Interviewer: The target is an HTH marR-type domain-containing protein from Latilactobacillus fuchuensis.

Target sequence: MVNQLEKMISIYNRMIREYLNRELRPYNLSESNFYYVLFICDQPGISQKQLLHQLFRQQSIVTKAVNYLIKNDWIEMVIDPNDKRQRLLYPTEHAKAVYPAIKKIAMAGSDYAQTGLTPTETETLNHLVEKAVKHLAPPDQSFE

Starting minibinder: DPDDYGLRGLSDAQIMARLRRRLRALRNAYRNLRAHGLDAEPAAIEFRKLLRKYRRYRALRRRR

Designer: All the structures and binding effects discussed here are computed, not measured.

Interviewer: What happens to the binder with R21N, L26Y and L50N?

Designer: It becomes a far poorer predicted binder. In the parent, Arg21 grazes the target's Asp73, Leu26 rests on its Glu93 and His94, and Leu50 on Glu93. The candidate has no reliable pose. Tyrosine may crowd the site, or asparagine may give up useful nonpolar contact, but the effects can't be separated.

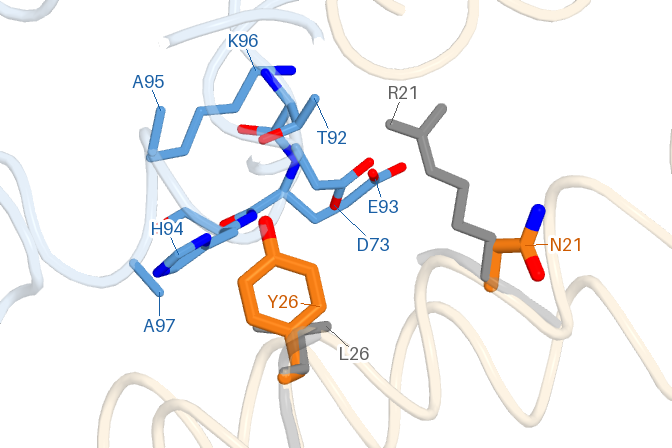
L26Y and R21N on the parent's pose near the target's Asp73, Glu93 and His94, with old side chains gray, new ones orange and target residues blue. These views use one predicted model apiece and draw its polar contacts as dashes; the discussion ignores those that don't recur across predictions.

Interviewer: What about A43L, in the third helix?

Designer: That edit is predicted to improve binding. Ala43 hardly reaches the target's Ala97, whereas leucine lies against His94, Ala97 and Val98, probably covering a largely nonpolar patch that alanine leaves open. The pose shifts, and the binder's Leu33 gains contact with the target's Pro26. This candidate becomes the parent.

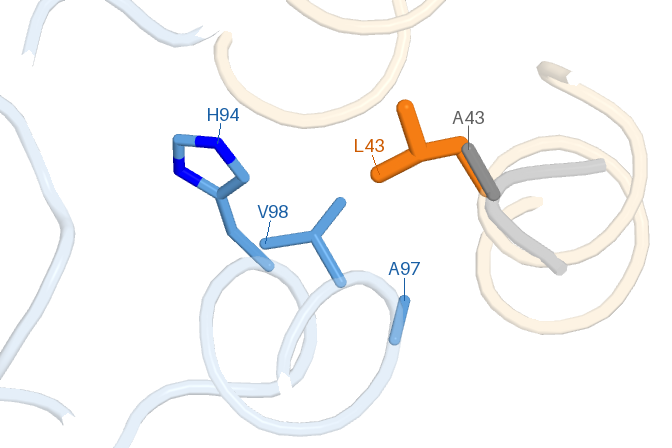
A43L beside the target's His94, Ala97 and Val98.

Interviewer: How do G6E and L51R fare together?

Designer: The pair is superior by the score and is carried forward. Gly6 only brushes the target's Val78, and neither new side chain makes a lasting contact. The binder's Arg22, however, gains a salt bridge to the target's Asp73 and packing against Thr92. Any benefit seems indirect, perhaps from replacing a flexible glycine in the first helix.

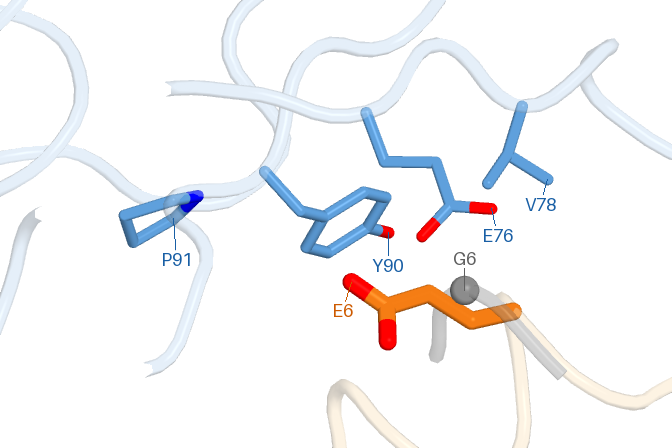
G6E with the target's Glu76, Val78, Tyr90 and Pro91.

Interviewer: And R27A, E46Y and K49E?

Designer: They are predicted to impair binding, so the parent stays. Binder positions 27 and 49 have no stable target contact before or after. Tyr46 lies on the target's Glu93 and His94, where Glu46 lay on Ala97. The pose shifts and some contacts form, but the binder's Arg18 and Arg22 lose their salt bridges to Glu76 and Glu93 respectively, and its Asp3 approaches the like-charged Glu76. Poorer charge pairing may be the cost.

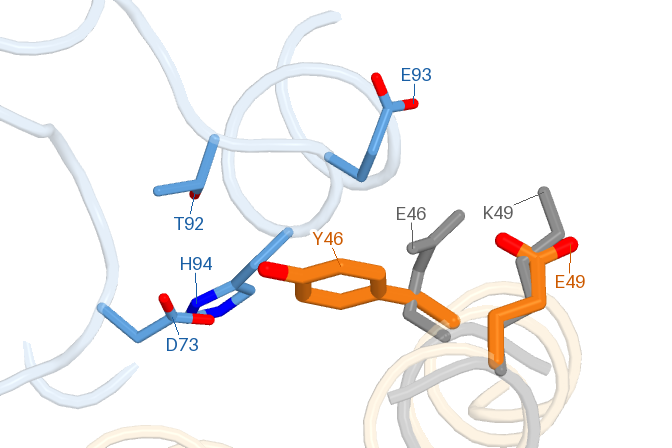
E46Y and K49E near the target's Asp73, Thr92, Glu93 and His94, with the parent laid onto the new pose.

Interviewer: What does E6D do?

Designer: This candidate is inferior by the score. Neither acid holds a contact with the target, so the interface doesn't explain it. Aspartate suits a helix less well than glutamate, which could matter here.

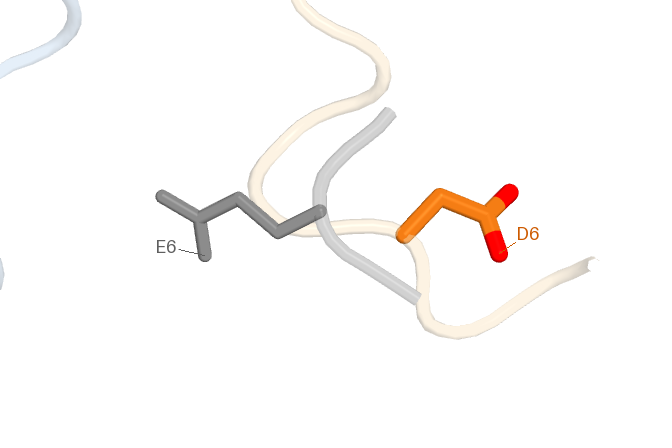
E6D, with the parent laid onto the new pose and no target residue near enough to draw.

Interviewer: What about its neighbor, with Y5T?

Designer: Predicted binding is greatly impaired. Thr5 sits against the target's Val78, which Tyr5 only skims, but the binder's Arg22, Leu26 and Leu43 lose their packing on Thr92, Glu93 and Ala97 respectively. Its Glu46 picks up the target's Glu93, and Asp3 again nears Glu76. The tyrosine may help seat the binder as a whole.

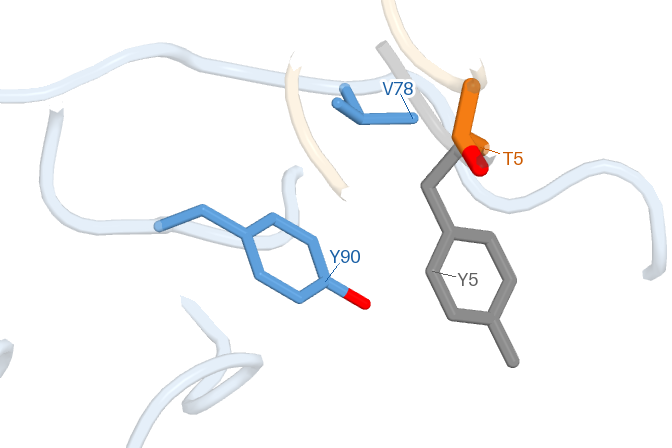
Y5T beside the target's Val78 and Tyr90.

Interviewer: How does the combination of E6K, L43Q and E46L come out?

Designer: It gives a better predicted binder, which becomes the parent. Lys6, like Glu6, stays clear of the target. Gln43 gives up leucine's contacts with the target's Ala97 and Val98 but hydrogen bonds to His94 while still lying against it. Leu46 covers Glu93 and His94 in place of Ala97, and removes a negative charge near an acidic surface.

The pose shifts too. The binder's Ala25 meets the target's Asn72, and Asn32 gains Pro26 packing and a hydrogen bond to the Arg25 backbone, while Arg22 leaves Thr92 and Glu93, and Leu26 leaves Glu93. The credit belongs to the edits as a group.

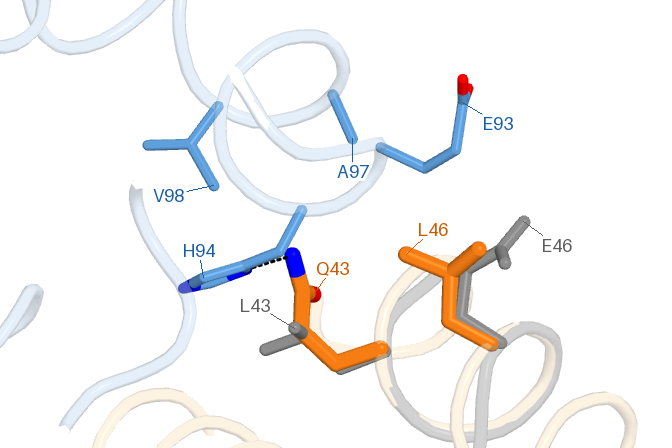
L43Q and E46L by the target's Glu93, His94, Ala97 and Val98, with the parent laid onto the new pose.

Interviewer: What is the result of L26P, in the second helix?

Designer: By the score it is far inferior. The binder's Leu26 rests on the target's His94, which proline scarcely reaches. Proline also lacks the backbone hydrogen that a helix needs, so it probably distorts this one. Despite some new contacts, the binder's Arg22, Ala25 and Leu38 lose their packing on Asp73, Asn72 and Tyr27 respectively.

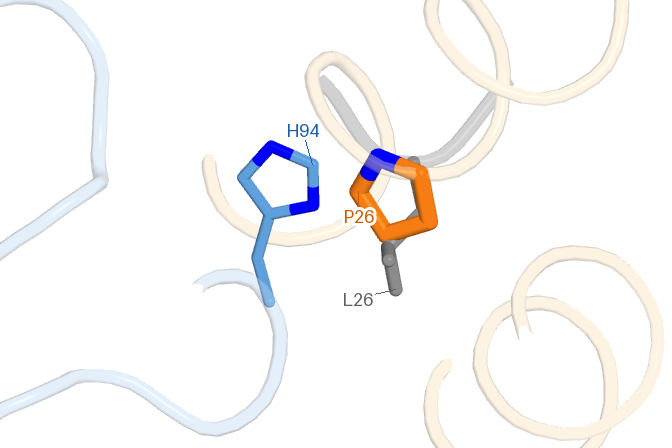
L26P next to the target's His94, with the parent laid onto the new pose.

Interviewer: And L38K, in the loop after that helix?

Designer: Predicted binding is about the same, and the parent is kept. Leu38 touches the target's Pro26 and Tyr27, while lysine retains only Pro26. Its long hydrocarbon stem may stand in for leucine well enough.

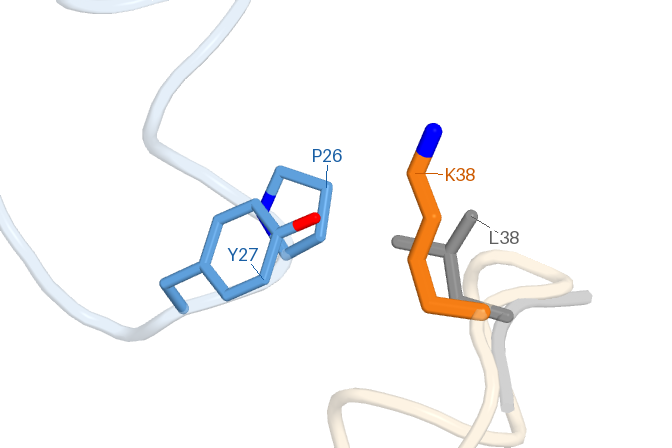
L38K beside the target's Pro26 and Tyr27.

Interviewer: What comes of A25L, L26K and N32K?

Designer: These edits are predicted to impair binding severely. The parent's Ala25 fits against the target's Asn72 and Asp73, and Leu26 against His94. Its Asn32 hydrogen bonds to Asn28 and to the backbone of Arg25 and Pro26. The candidate finds no dependable pose. Lysine is unlikely to reproduce that amide network, though the other edits could be just as costly.

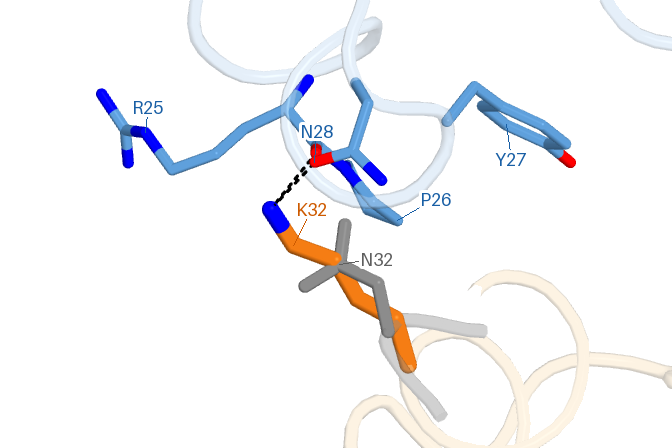
N32K with the target's Arg25, Pro26, Tyr27 and Asn28.

Interviewer: How about Y5M with R22D?

Designer: That makes a much poorer predicted binder, whose placement is uncertain. Tyr5 has no persistent target contact in this parent, but Arg22 packs and forms a salt bridge with the target's Asp73. Aspartate would turn that attraction into repulsion, although the methionine may contribute as well.

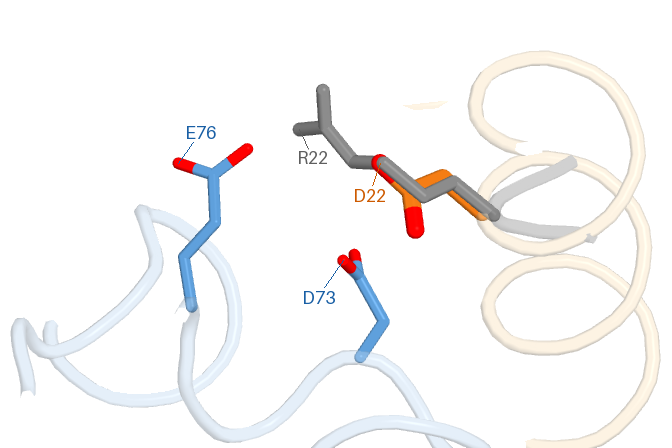
R22D on the parent's pose, near the target's Asp73 and Glu76.

Interviewer: What do R21Y, A25G and L33G do?

Designer: They leave the candidate far inferior by the score, with no trustworthy pose. In the parent, Arg21 lightly touches the target's Ile70 and Lys71, Ala25 meets Asn72 and Asp73, and Leu33 lies on Tyr27. The glycines remove packing surface and may loosen the helix. The tyrosine's share is unknown.

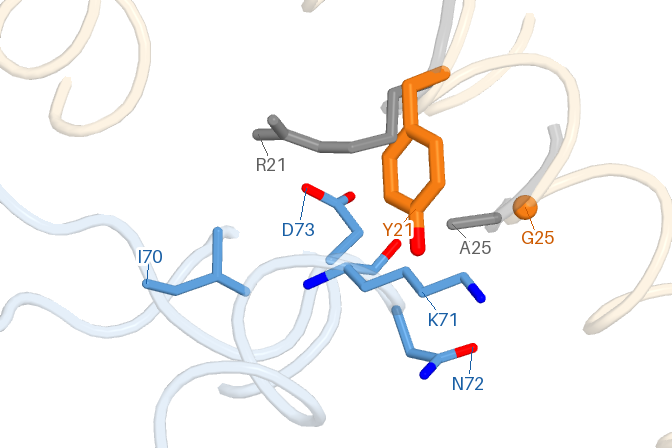
R21Y and A25G on the parent's pose, by the target's Ile70, Lys71, Asn72 and Asp73.

Interviewer: And R8N, R21H and L33W?

Designer: A large impairment of binding is predicted, and no convincing pose emerges. The binder's Arg8 has no regular target contact to lose, and Arg21 only a marginal one. Tryptophan might be too large for Leu33's place against the target's Tyr27, but it isn't tested alone.

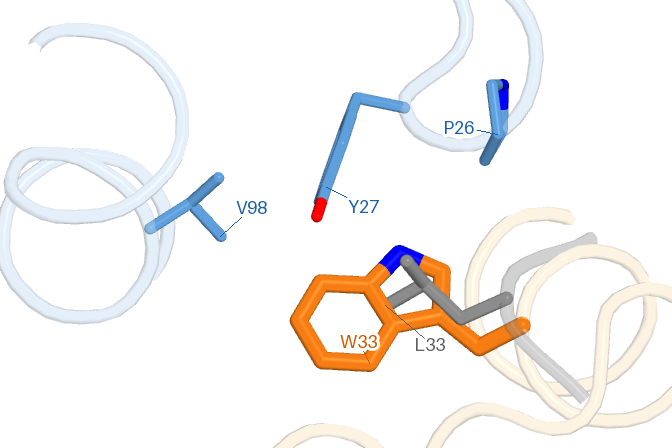
L33W near the target's Pro26, Tyr27 and Val98.

Interviewer: What does A25S do by itself?

Designer: It yields a far poorer predicted binder. Serine keeps alanine's contact with the target's Asn72 and adds a hydrogen bond to the Lys71 backbone, but loses Asp73. The new bond may not repay the cost of burying a hydroxyl in a snug spot, and serine also favors helices less than alanine does.

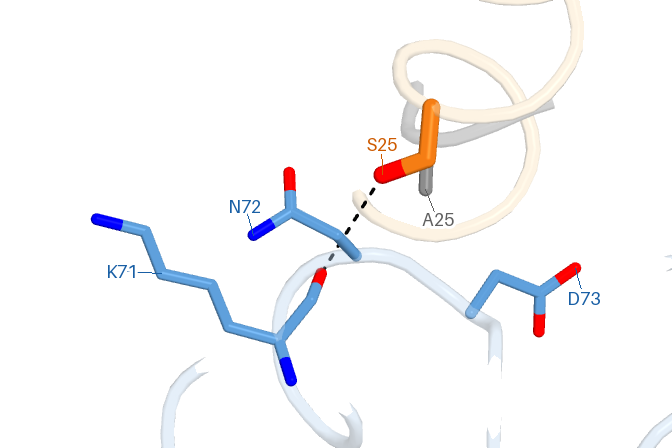
A25S beside the target's Lys71, Asn72 and Asp73.

Interviewer: What about R22N?

Designer: Binding is predicted to be heavily impaired. Asparagine is short and neutral, so it can't replace Arg22's salt bridge to the target's Asp73, and the pose can no longer be assigned with confidence. Together with the aspartate candidate, this suggests the position needs arginine's charge, its reach, or both.

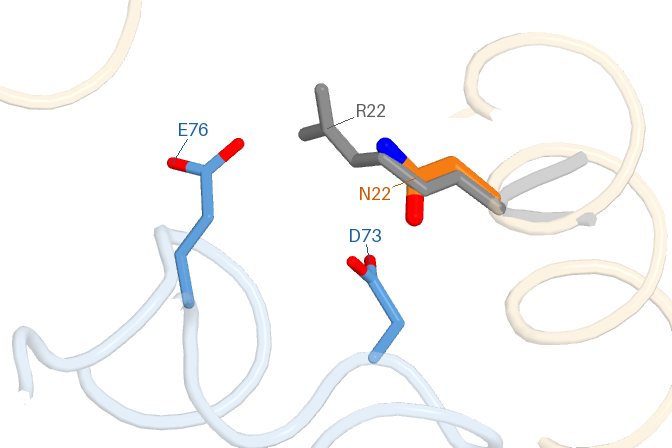
R22N on the parent's pose, near the target's Asp73 and Glu76.

Interviewer: How do Y5Q and P42W turn out?

Designer: The score rates them as greatly inferior. Gln5 grazes the target's Val78, where Tyr5 has no firm contact, and Trp42 settles on Ala97, which Pro42 only brushes. Those contacts don't account for the drop. Losing the tyrosine, or the proline early in the third helix, may disturb the binder's own shape.

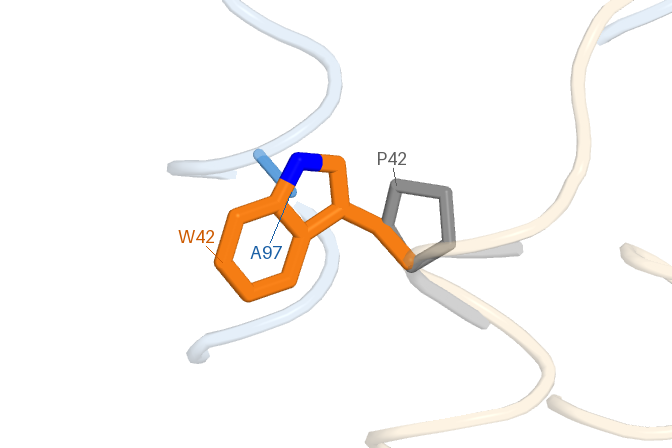
P42W next to the target's Ala97.

Interviewer: What happens with A25Y, H36I and Q43T?

Designer: This is a much poorer predicted binder, without a credible pose. Tyrosine probably can't fit where Ala25 meets the target's Asn72 and Asp73. The other edits alter His36, which lies on the target's Pro26, and shorten Gln43, which hydrogen bonds to His94. Any of them could be responsible.

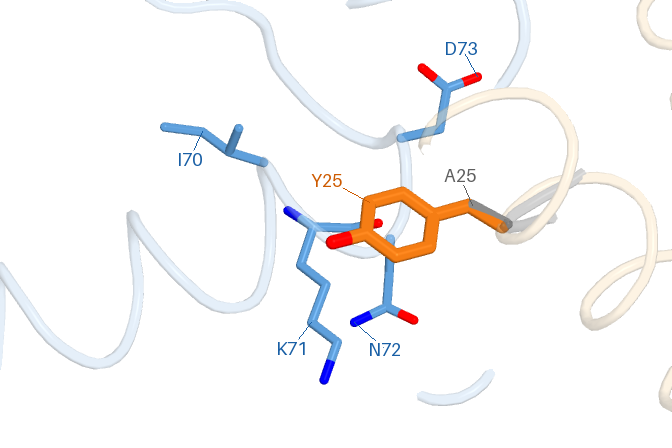
A25Y on the parent's pose, by the target's Ile70, Lys71, Asn72 and Asp73.

Interviewer: And A25S combined with N32D and L33E?

Designer: The set is far inferior by the score. The binder adopts a different pose, in which Ser25 hydrogen bonds to the backbone of the target's Lys71 and Asp32 forms a salt bridge with that lysine. Gone are Ala25's packing, Asn32's bonds to Arg25, Pro26 and Asn28, and Leu33's contact with Tyr27, and Glu33 finds no partner. A25S is very costly alone, so the acids' own effect is unclear.

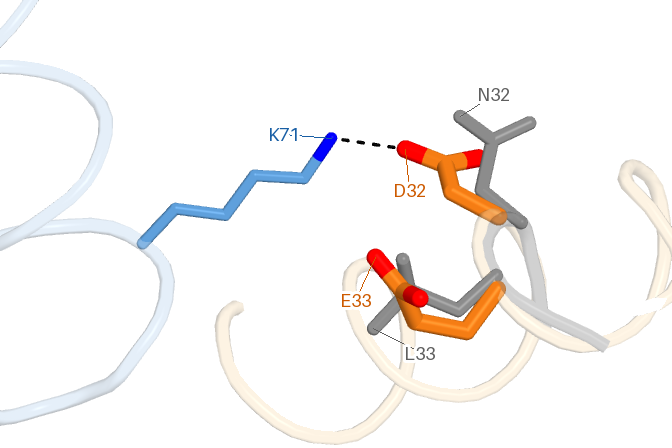
N32D and L33E with the target's Lys71, the parent being laid onto the new pose.

Interviewer: What about R8Q, R21T and L38I?

Designer: Together they are predicted to improve binding, and they are carried forward. Gln8 lies against the target's Val78, where Arg8 has no lasting contact. Thr21 packs against Lys71, which Arg21 only skims along with Ile70, so removing a positive charge beside that lysine may help. Ile38 preserves leucine's contacts with Pro26 and Tyr27. No edit here is tested separately.

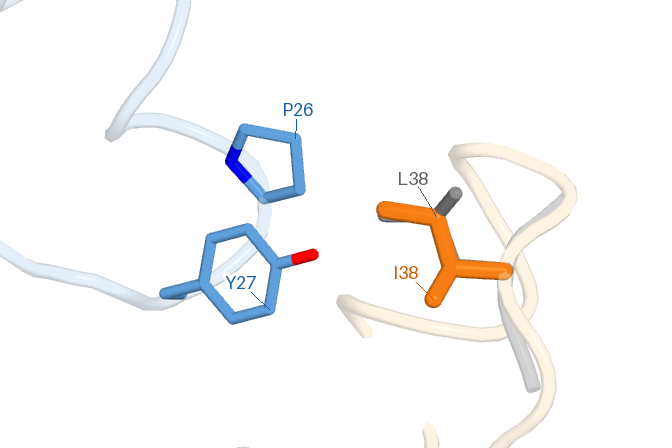
L38I beside the target's Pro26 and Tyr27.

Interviewer: Which design is best overall?

Designer: That last candidate, which is far superior to the start by the score and has a confidently predicted interface. It carries G6K, R8Q, R21T, L38I, A43Q, E46L and L51R.

Final sequence: DPDDYKLQGLSDAQIMARLRTRLRALRNAYRNLRAHGIDAEPQAILFRKLRRKYRRYRALRRRR

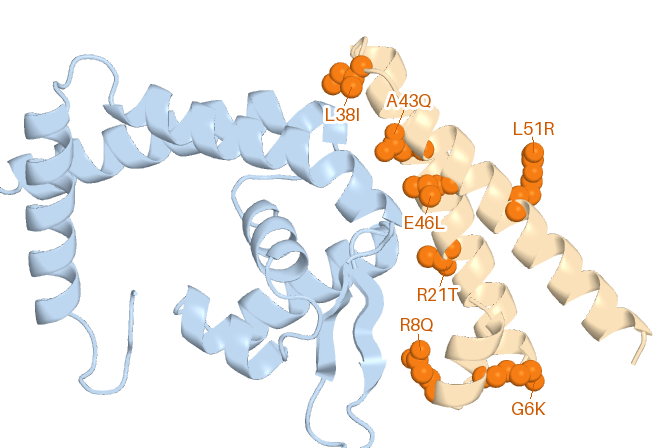
The final complex, with the target pale blue, the binder pale orange and side chains that differ from the start as orange spheres.

Interviewer: What does this target want from a binder?

Designer: The predictions favor positive charge facing its Asp73 and Glu76. In the final model, the binder's Arg22 pairs with both, and Arg18 pairs with Glu76 and hydrogen bonds to the Ile70 backbone. Nearby they favor tiny, nonpolar Ala25 against Asn72, and Tyr5, which ends up hydrogen bonded to Glu76. Thr21 on Lys71 and Gln8 on Val78 fit too, though their support comes only from a combined edit.

Around the target's Glu93 and His94, they favor aliphatic packing from the binder's Leu26 and Leu46, with Gln43 adding a hydrogen bond to His94. At the target's Arg25 to Asn28, they favor the amide of Asn32 for hydrogen bonding, with Leu33, His36 and Ile38 covering Pro26 and Tyr27. Position 38 appears fairly tolerant.

They argue against replacing the binder's Tyr5 or Ala25, putting a short neutral or acidic residue at 22, or putting proline at 26. Glycine or great bulk along the second helix's contact face also looks risky, though that evidence comes from combinations. A new hydrogen bond or salt bridge is not enough when the surrounding fit is lost.